# Designing a minibinder against an Asp23/Gls24 family protein

The binder covers an exposed strand edge, a neighbouring helix and nearby loops on its target, an Asp23/Gls24 family envelope stress response protein from Actinomycetes. It is a 68-residue minibinder that pairs its third strand with that edge and rests its second helix alongside.

Target sequence: MTDPNTTDRDQSEDIADAVVAIDGVVGLHGGMFGEAATYLPGRRIAGIRIGEDGTEVHVTLEFGVSVRETADAVRRTVAAMIDGPIHVTVEDIVRV

Starting binder: MPLSEKERKEMAEEIVKLAKKEFKKVELEKKKGGYRLEIDIDGKGNKLIIDLSDNLLRTLLEYFIAQQ

The two are predicted to dock like this:
């Protein structure tokens, strides 16, 4: 890999991009108080928190989609990108 | 209309019953300001977590009724 700016994207950003692309995911959710996030210099990645006990992904889902199937799709997508347990938190379900 | 604590508990317990139809391990945890549903998605340590706000209590019950 010859990217001269190899540290200009954090892994949390790549995970967030992949998760919001999943059918049934309305978006990421930073928690009621913004507590579910990765804090970077000058920016904040809502809904992704990487820690010793695994990776947390906090989402808002579309009403009517299978919660089981959508949460599993999120888990599988993130598992392809980072090692360790994947914890999917559904913060809200909304009609779109 | 906010839910009473009795209503929150009853709705959370009903949601647990419905979730157990799909998932092997479902735990209900009382937390500050409500309840948390924790589900072992695949038996491998990956969890599905649902923080049961009043909105989600109502919405998930509606969701499960629609699945009937």
């Amino acid at each position: 890999m010859t990217d001269p700016n190899t540290t200009d994207r954090d892994q949390s950003e790549d995970i967030a991009d992949a998760v919001v692309a999943i059918d049934g995911v309305v978006g990421l959710h930073g928690g009621m108080f913004g507590e579910a996030a990765t804090y970077l210099p000058g920016r904040r990645i809502a809904g992704i928190r990487i820690g010793e006990d695994g990776t947390e992904v906090h989402v808002t889902l579309e009403f009517g989609v299978s919660v089981r199937e959508t949460a599993d799709a999120v888990r599988r997508t993130v598992a392809a990108m980072i090692d360790g347990p994947i914890h999917v938190t559904v913060e809200d379900i909304v009609r779109v | 209309m906010p839910l009473s604590e009795k209503e929150r508990k009853e709705m959370a317990e009903e949601i647990v019953k419905l979730a157990k139809k799909e998932f092997k391990k479902v735990e209900l945890e009382k937390k500050k300001g409500g309840y948390r549903l924790e589900i072992d998605i695949d038996g491998k340590g990956n969890k599905l977590i649902i923080d049961l706000s009043d909105n989600l209590l109502r919405t998930l019950l509606e969701y499960f009724i629609a699945q009937q």

All structures and binding outcomes here are computational estimates, and none has been measured. Each candidate is built from the running best, initially the starting binder, and compared with it.

## The paired strands and their flanks

Binder Phe23 rests on target Arg68, and binder Leu60 on target Ile93. Rate F23D+L60F: helps, hurts, or neutral?

Result: Predicted neutral, so the starting binder stays. Asp23 has no lasting contact, while Phe60 reaches target Val67 as well as Ile93. A loss and a gain may cancel.

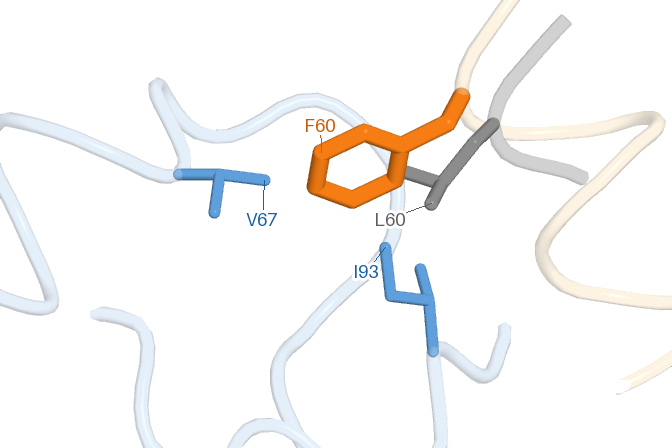
L60F beside target Val67 and Ile93, with the old side chain gray, the new one orange and target residues blue. In every panel, a dashed line is a polar contact in that particular model; some don't hold up in repeat predictions, and the text doesn't count them.

Binder Leu48 sits against target Ala71 and Val88. Is L48K affinity-enhancing, affinity-reducing, or affinity-neutral in the model?

Result: Predicted to be strongly affinity-reducing. The binder docks differently, with Lys48 touching target Phe33 and forming a salt bridge with Glu35. The original nonpolar site probably cannot accommodate a charge.

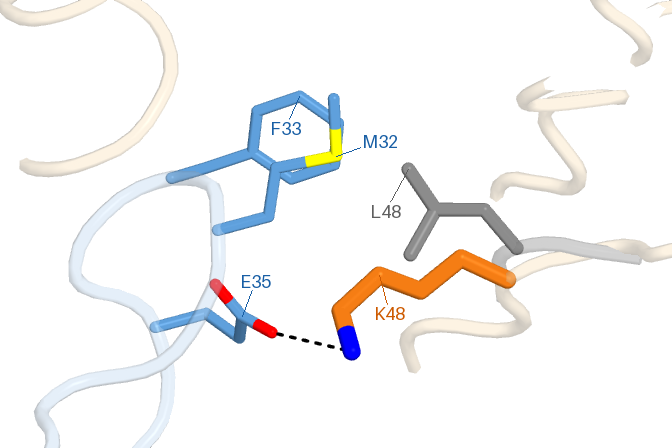
L48K with target Met32, Phe33 and Glu35, the old binder overlaid on the new pose.

Binder Asp51 lies near target Glu91, another negative charge. Does D51N weaken or strengthen predicted binding?

Result: It strengthens predicted binding and becomes the running best. Asn51 hydrogen-bonds to target Glu91 and pairs backbones with Val90, likely because a neutral amide removes the repulsion.

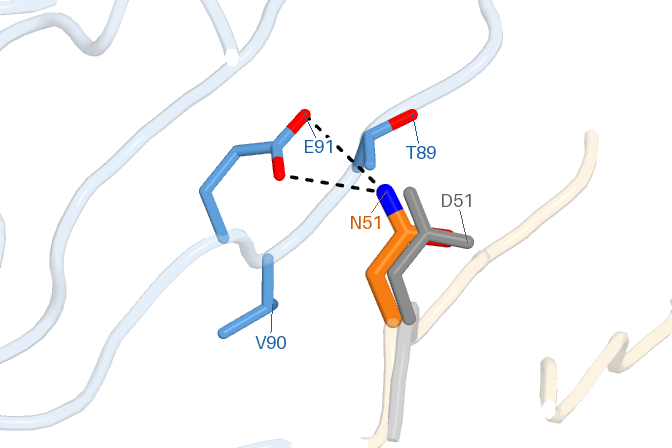
D51N with target Thr89, Val90 and Glu91.

Glu22, in the binder's first helix, holds target Arg68 through packing, a salt bridge and a backbone hydrogen bond. Rate E22L: helps, hurts, or neutral?

Result: Neutral in the model, and not kept. Leu22 only grazes that arginine, suggesting the salt bridge is dispensable.

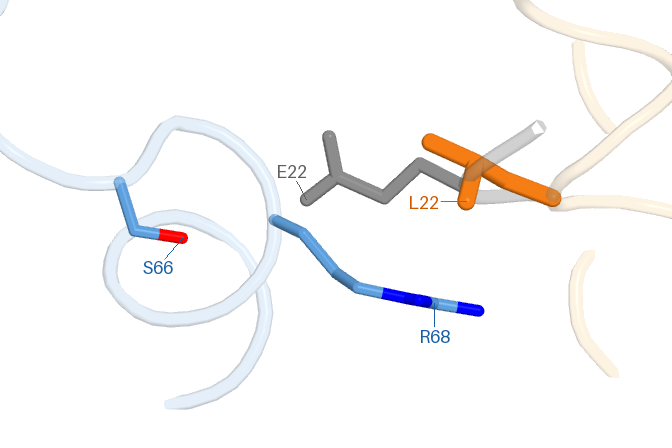
E22L with target Ser66 and Arg68.

Ile50, on the binder's pairing strand, leans on target Val90. How would you categorise the predicted effect of I50R on affinity?

Result: Sharply affinity-reducing, as computed. Arg50 meets target Glu91 and Asp92, but the binder shifts and loses its hydrogen bonds to target Ile86. A long, charged side chain seems ill suited to this nonpolar spot.

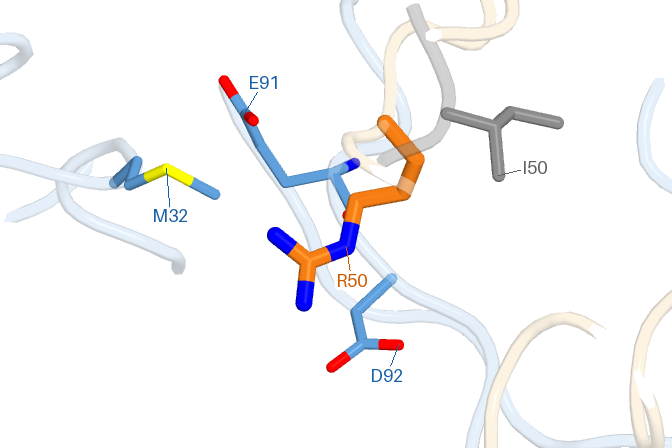
I50R with target Met32, Glu91 and Asp92, the old binder overlaid on the new pose.

Binder loop residue Asn46 touches target Arg75 and hydrogen-bonds to the Ile86 backbone. Does N46Q weaken or strengthen modelled binding?

Result: Modelled binding weakens. Gln46 keeps both contacts and adds target Pro85, but binder Lys47 loses its backbone pairing with target Ile86. The longer amide may pry the strand end apart.

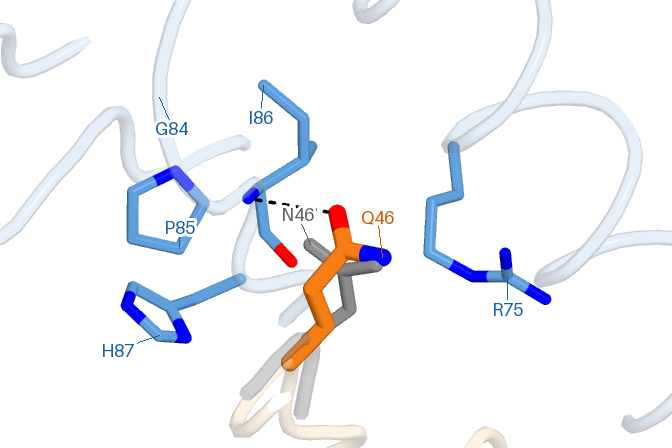
N46Q with target Arg75, Pro85 and Ile86.

Binder Ile49 pairs backbones with target Val88 and Val90 and touches Thr89, while binder Ile50 meets target Val90. Rate I49D+I50W: helps, hurts, or neutral?

Result: Predicted to hurt badly. Asp49 retains its contacts and Trp50 spans target Val67, Val90 and Ile93, yet binder Asn51 loses its backbone pairing. Aspartate's poor fit in strands or tryptophan's bulk could be responsible.

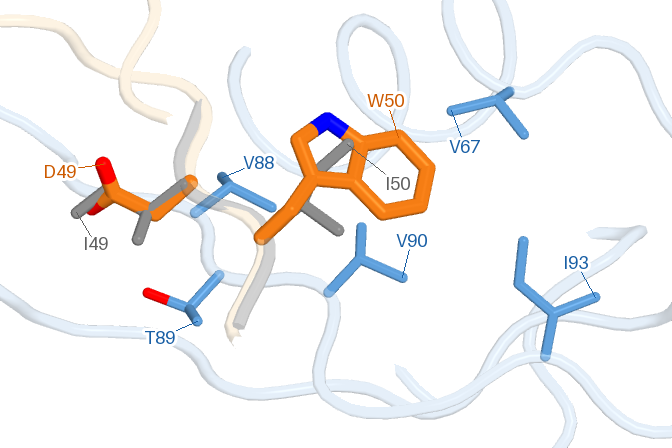
I49D+I50W with target Val67, Val88, Thr89, Val90 and Ile93.

Return to binder Asn46, beside target Arg75 and Ile86. Would you categorise N46I as enhancing, reducing or neutral for computed affinity?

Result: Computed to be affinity-neutral, and not kept. In a shifted pose, Ile46 lies against target Ala71, Asp72 and Arg75. This helix packing may offset the lost hydrogen bonds to target Ile86.

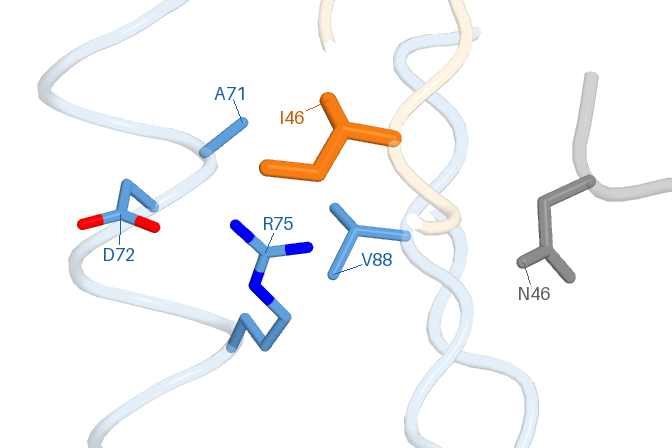
N46I with target Ala71, Asp72 and Arg75, the old binder overlaid on the new pose.

## Across the binder's sheet

Gly34, on the binder's second strand, has no stable target contact. Does G34Y weaken or strengthen predicted binding?

Result: Predicted binding strengthens, and G34Y joins D51N in the running best. Tyr34 reaches target Met32, probably adding packing that glycine cannot offer.

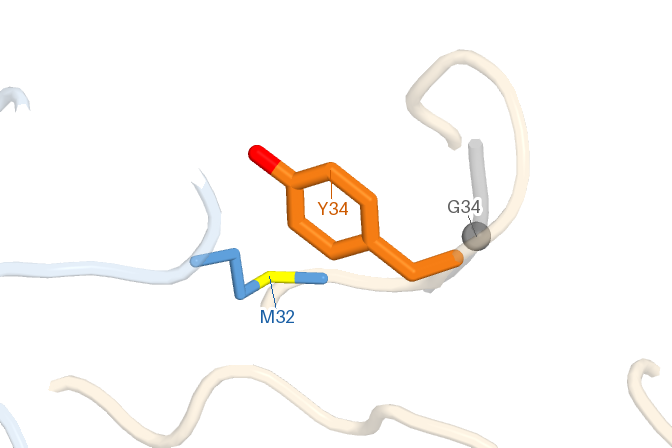
G34Y with target Met32.

Arg8, in the binder's first helix, makes no lasting contact, and binder Ile50 now only brushes target Val67 and Val90. Rate R8K+I50A: helps, hurts, or neutral?

Result: It helps in the model, and both changes enter the running best. Lys8 stays unengaged, Ala50 skims target Val90, and binder Leu56 gains target Glu91. Alanine may let the helix settle closer, though neither change is tested alone.

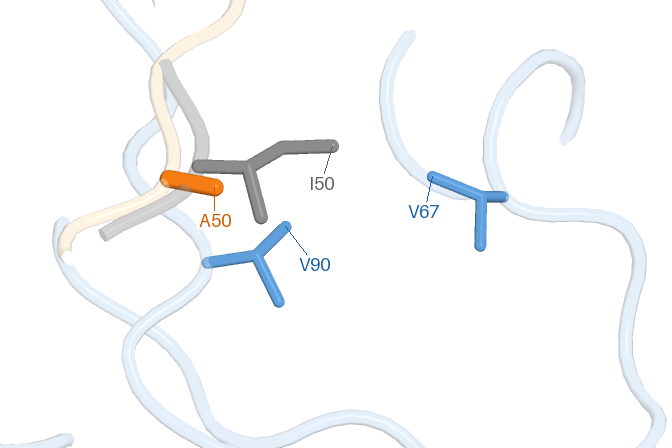
I50A with target Val67 and Val90.

Binder Tyr34 now covers target Met32 and Phe33, while binder Leu60 hardly reaches target Ile93. Is Y34F+L60F expected to be affinity-enhancing, affinity-reducing, or affinity-neutral?

Result: Predicted to be greatly affinity-reducing. Phe60 meets target Asp92 and Ile93, but Phe34 disengages and the binder moves. The missing hydroxyl may matter, although this pair cannot isolate it.

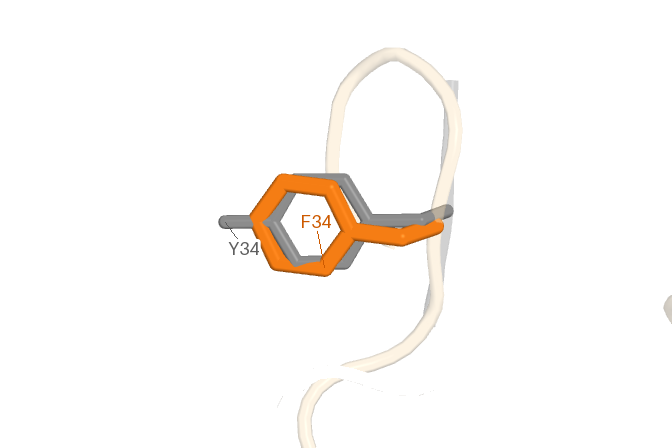
Y34F, the old binder overlaid on the new pose, with no target residue near enough to draw.

Binder loop residue Ser53 lightly touches target Met32 and Glu91. Does S53N weaken or strengthen computed binding?

Result: Computed binding weakens. Asn53 grazes only target Glu91, binder Asn51 loses its hydrogen bond there, and binder Tyr34 leaves target Phe33. The larger side chain may disturb its neighbours.

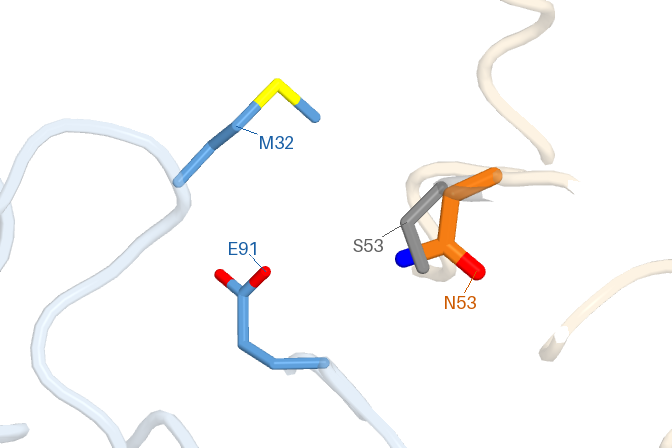
S53N with target Met32 and Glu91.

Binder Ala50 just reaches target Val90. Rate A50D: helps, hurts, or neutral?

Result: It hurts severely in the prediction. The pose shifts, with Asp50 against the like charge of target Glu91. Since arginine also fares badly, this position probably disfavors either charge.

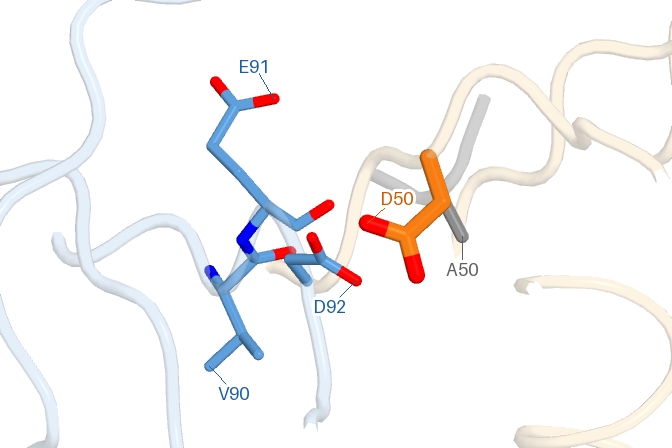
A50D with target Val90, Glu91 and Asp92, the old binder overlaid on the new pose.

Binder Lys47 pairs backbones with target Ile86 and Val88 and lies along His87. Which category of predicted affinity change fits K47Y?

Result: Affinity-reducing, as modelled. Tyr47 pairs with target Val88 and Val90 instead, suggesting that the strand slips two residues into a less favorable alignment.

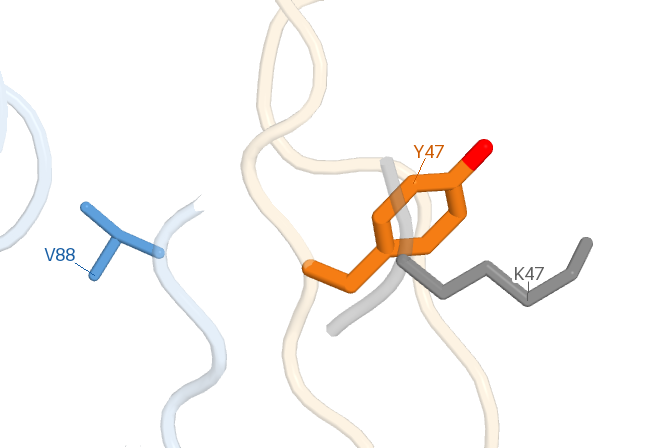
K47Y with target Val88, the old binder overlaid on the new pose.

## The binder's second helix and the adjoining strand

Binder Lys47 contacts target Ile86, His87 and Val88, while binder Glu62 touches target Phe63 and forms a salt bridge with Arg95. Does K47Q+E62Q weaken or strengthen predicted binding?

Result: Predicted binding weakens. Gln62 keeps both partners, with a hydrogen bond replacing the salt bridge. Gln47 pairs with target Val88 and Val90 and hydrogen-bonds to Thr89. The repeated slip hints that lysine helps set the alignment, though E62Q may contribute to the loss.

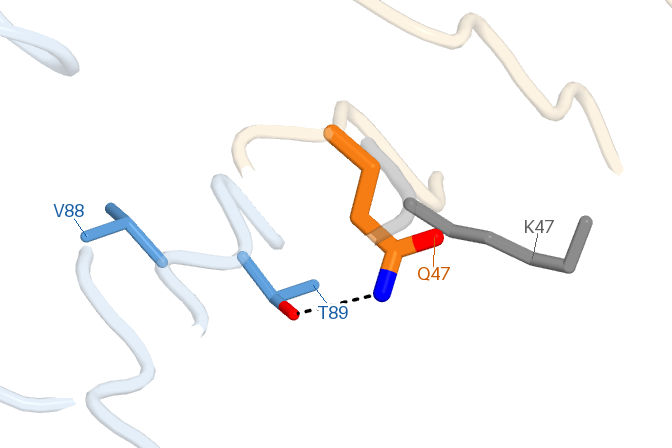
K47Q with target Val88 and Thr89, the old binder overlaid on the new pose.

Binder Leu48 nestles against target Ala71 and Val88. Binder Tyr63 covers target Ser66 and Val67, hydrogen-bonding to the latter's backbone. Rate L48F+Y63S: helps, hurts, or neutral?

Result: Predicted to hurt greatly. Phe48 contacts target Val67, Ala71 and Val90, while Ser63 makes only glancing contacts and lacks the hydrogen bond. Either crowding at position 48 or removal of the tyrosine could explain it.

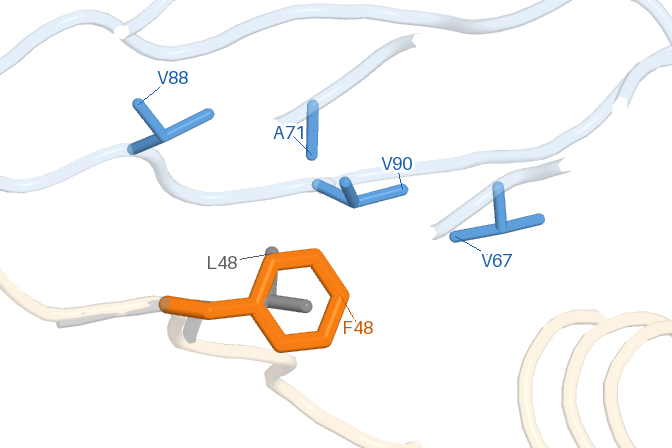
L48F with target Val67, Ala71, Val88 and Val90.

Binder Tyr34 rests on target Met32 and Phe33, and binder Thr59 on target Ile93. Is Y34W+T59Y affinity-enhancing, affinity-reducing, or affinity-neutral in the model?

Result: Computed to be strongly affinity-reducing. Trp34 keeps both partners, and Tyr59 packs broadly and hydrogen-bonds to the backbones of target Gly64 and Val65. However, binder Leu48 loses target Val88, and binder Asn55 its bond to target Asp92. The added bulk may displace established contacts.

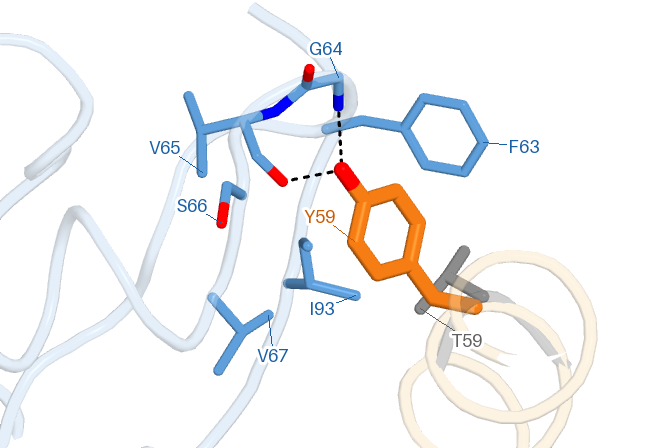
T59Y with target Phe63, Gly64, Val65, Val67 and Ile93.

Binder Asn46 still engages target Arg75 and Ile86, and binder Ala50 skims target Val90. Does N46S+A50L weaken or strengthen modelled binding?

Result: Neither; modelled binding is steady, and the running best stays. Ser46 preserves the hydrogen bond to target Ile86, and Leu50 settles against target Val90. Both plausibly conserve the local chemistry.

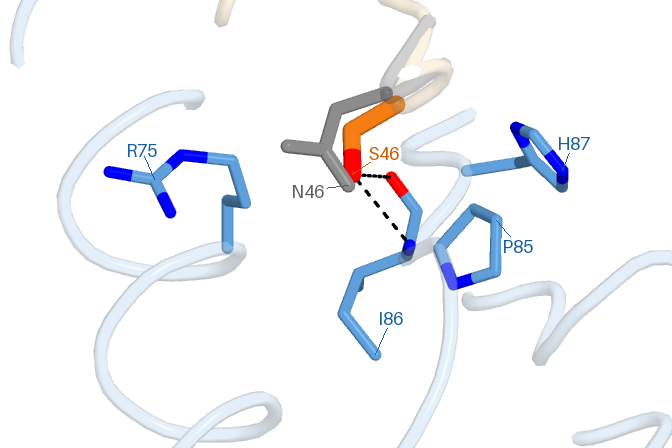
N46S with target Arg75, Pro85, Ile86 and His87.

Binder Leu56 spans target Val90, Glu91, Asp92 and Ile93. Rate L56V: helps, hurts, or neutral?

Result: It hurts badly in the model. Val56 retains only target Asp92, probably because valine is too short to fill the space.

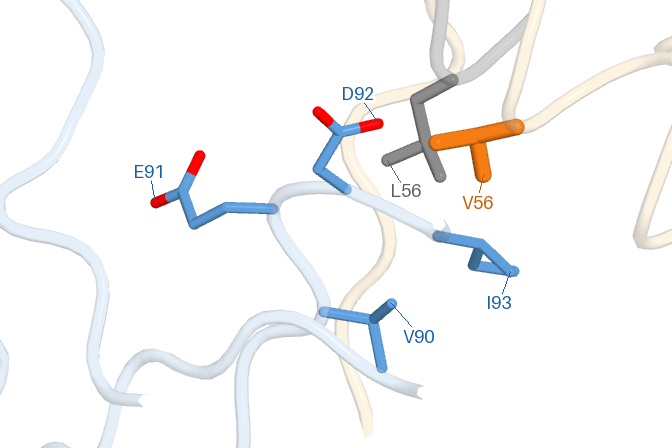
L56V with target Val90, Glu91, Asp92 and Ile93.

## The interface as a whole

The best design overall carries R8K+G34Y+I50A+D51N. It is predicted to bind far better than the start, with a confidently modelled interface.

Final binder: MPLSEKEKKEMAEEIVKLAKKEFKKVELEKKKGYYRLEIDIDGKGNKLIANLSDNLLRTLLEYFIAQQ

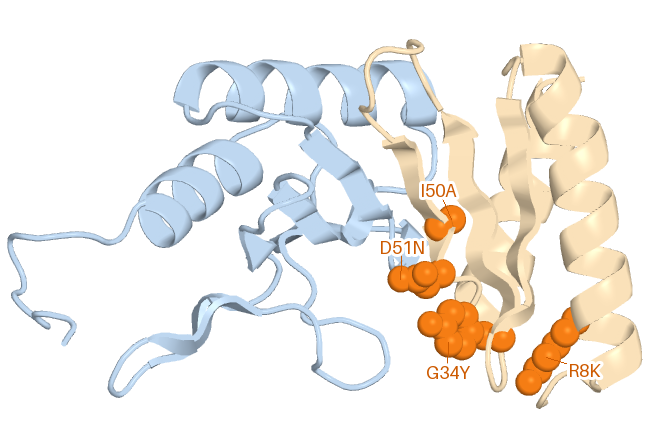
The final complex, with the target pale blue, the binder pale orange and side chains that differ from the start as orange spheres.

The predictions favor a binder strand whose Lys47 and Ile49 pair with target Ile86, Val88 and Val90, with nonpolar binder Leu48 against target Ala71 and Val88. Binder position 50 suits a modest nonpolar side chain, and position 51 a neutral amide facing target Glu91. Binder position 46 accepts several residues, though glutamine is disfavored.

Around that strand, they favor tyrosine at binder position 34 over target Met32 and Phe33, a small serine at binder position 53, and leucine's full reach at 56. Binder Thr59 and Tyr63 are worth retaining, although that evidence comes from paired changes. Side-chain contacts with target Arg68 appear less important.

The predictions argue against charge at binder positions 48 and 50, acids beside target Glu91, and bulky additions that gain contacts while disturbing the existing fit.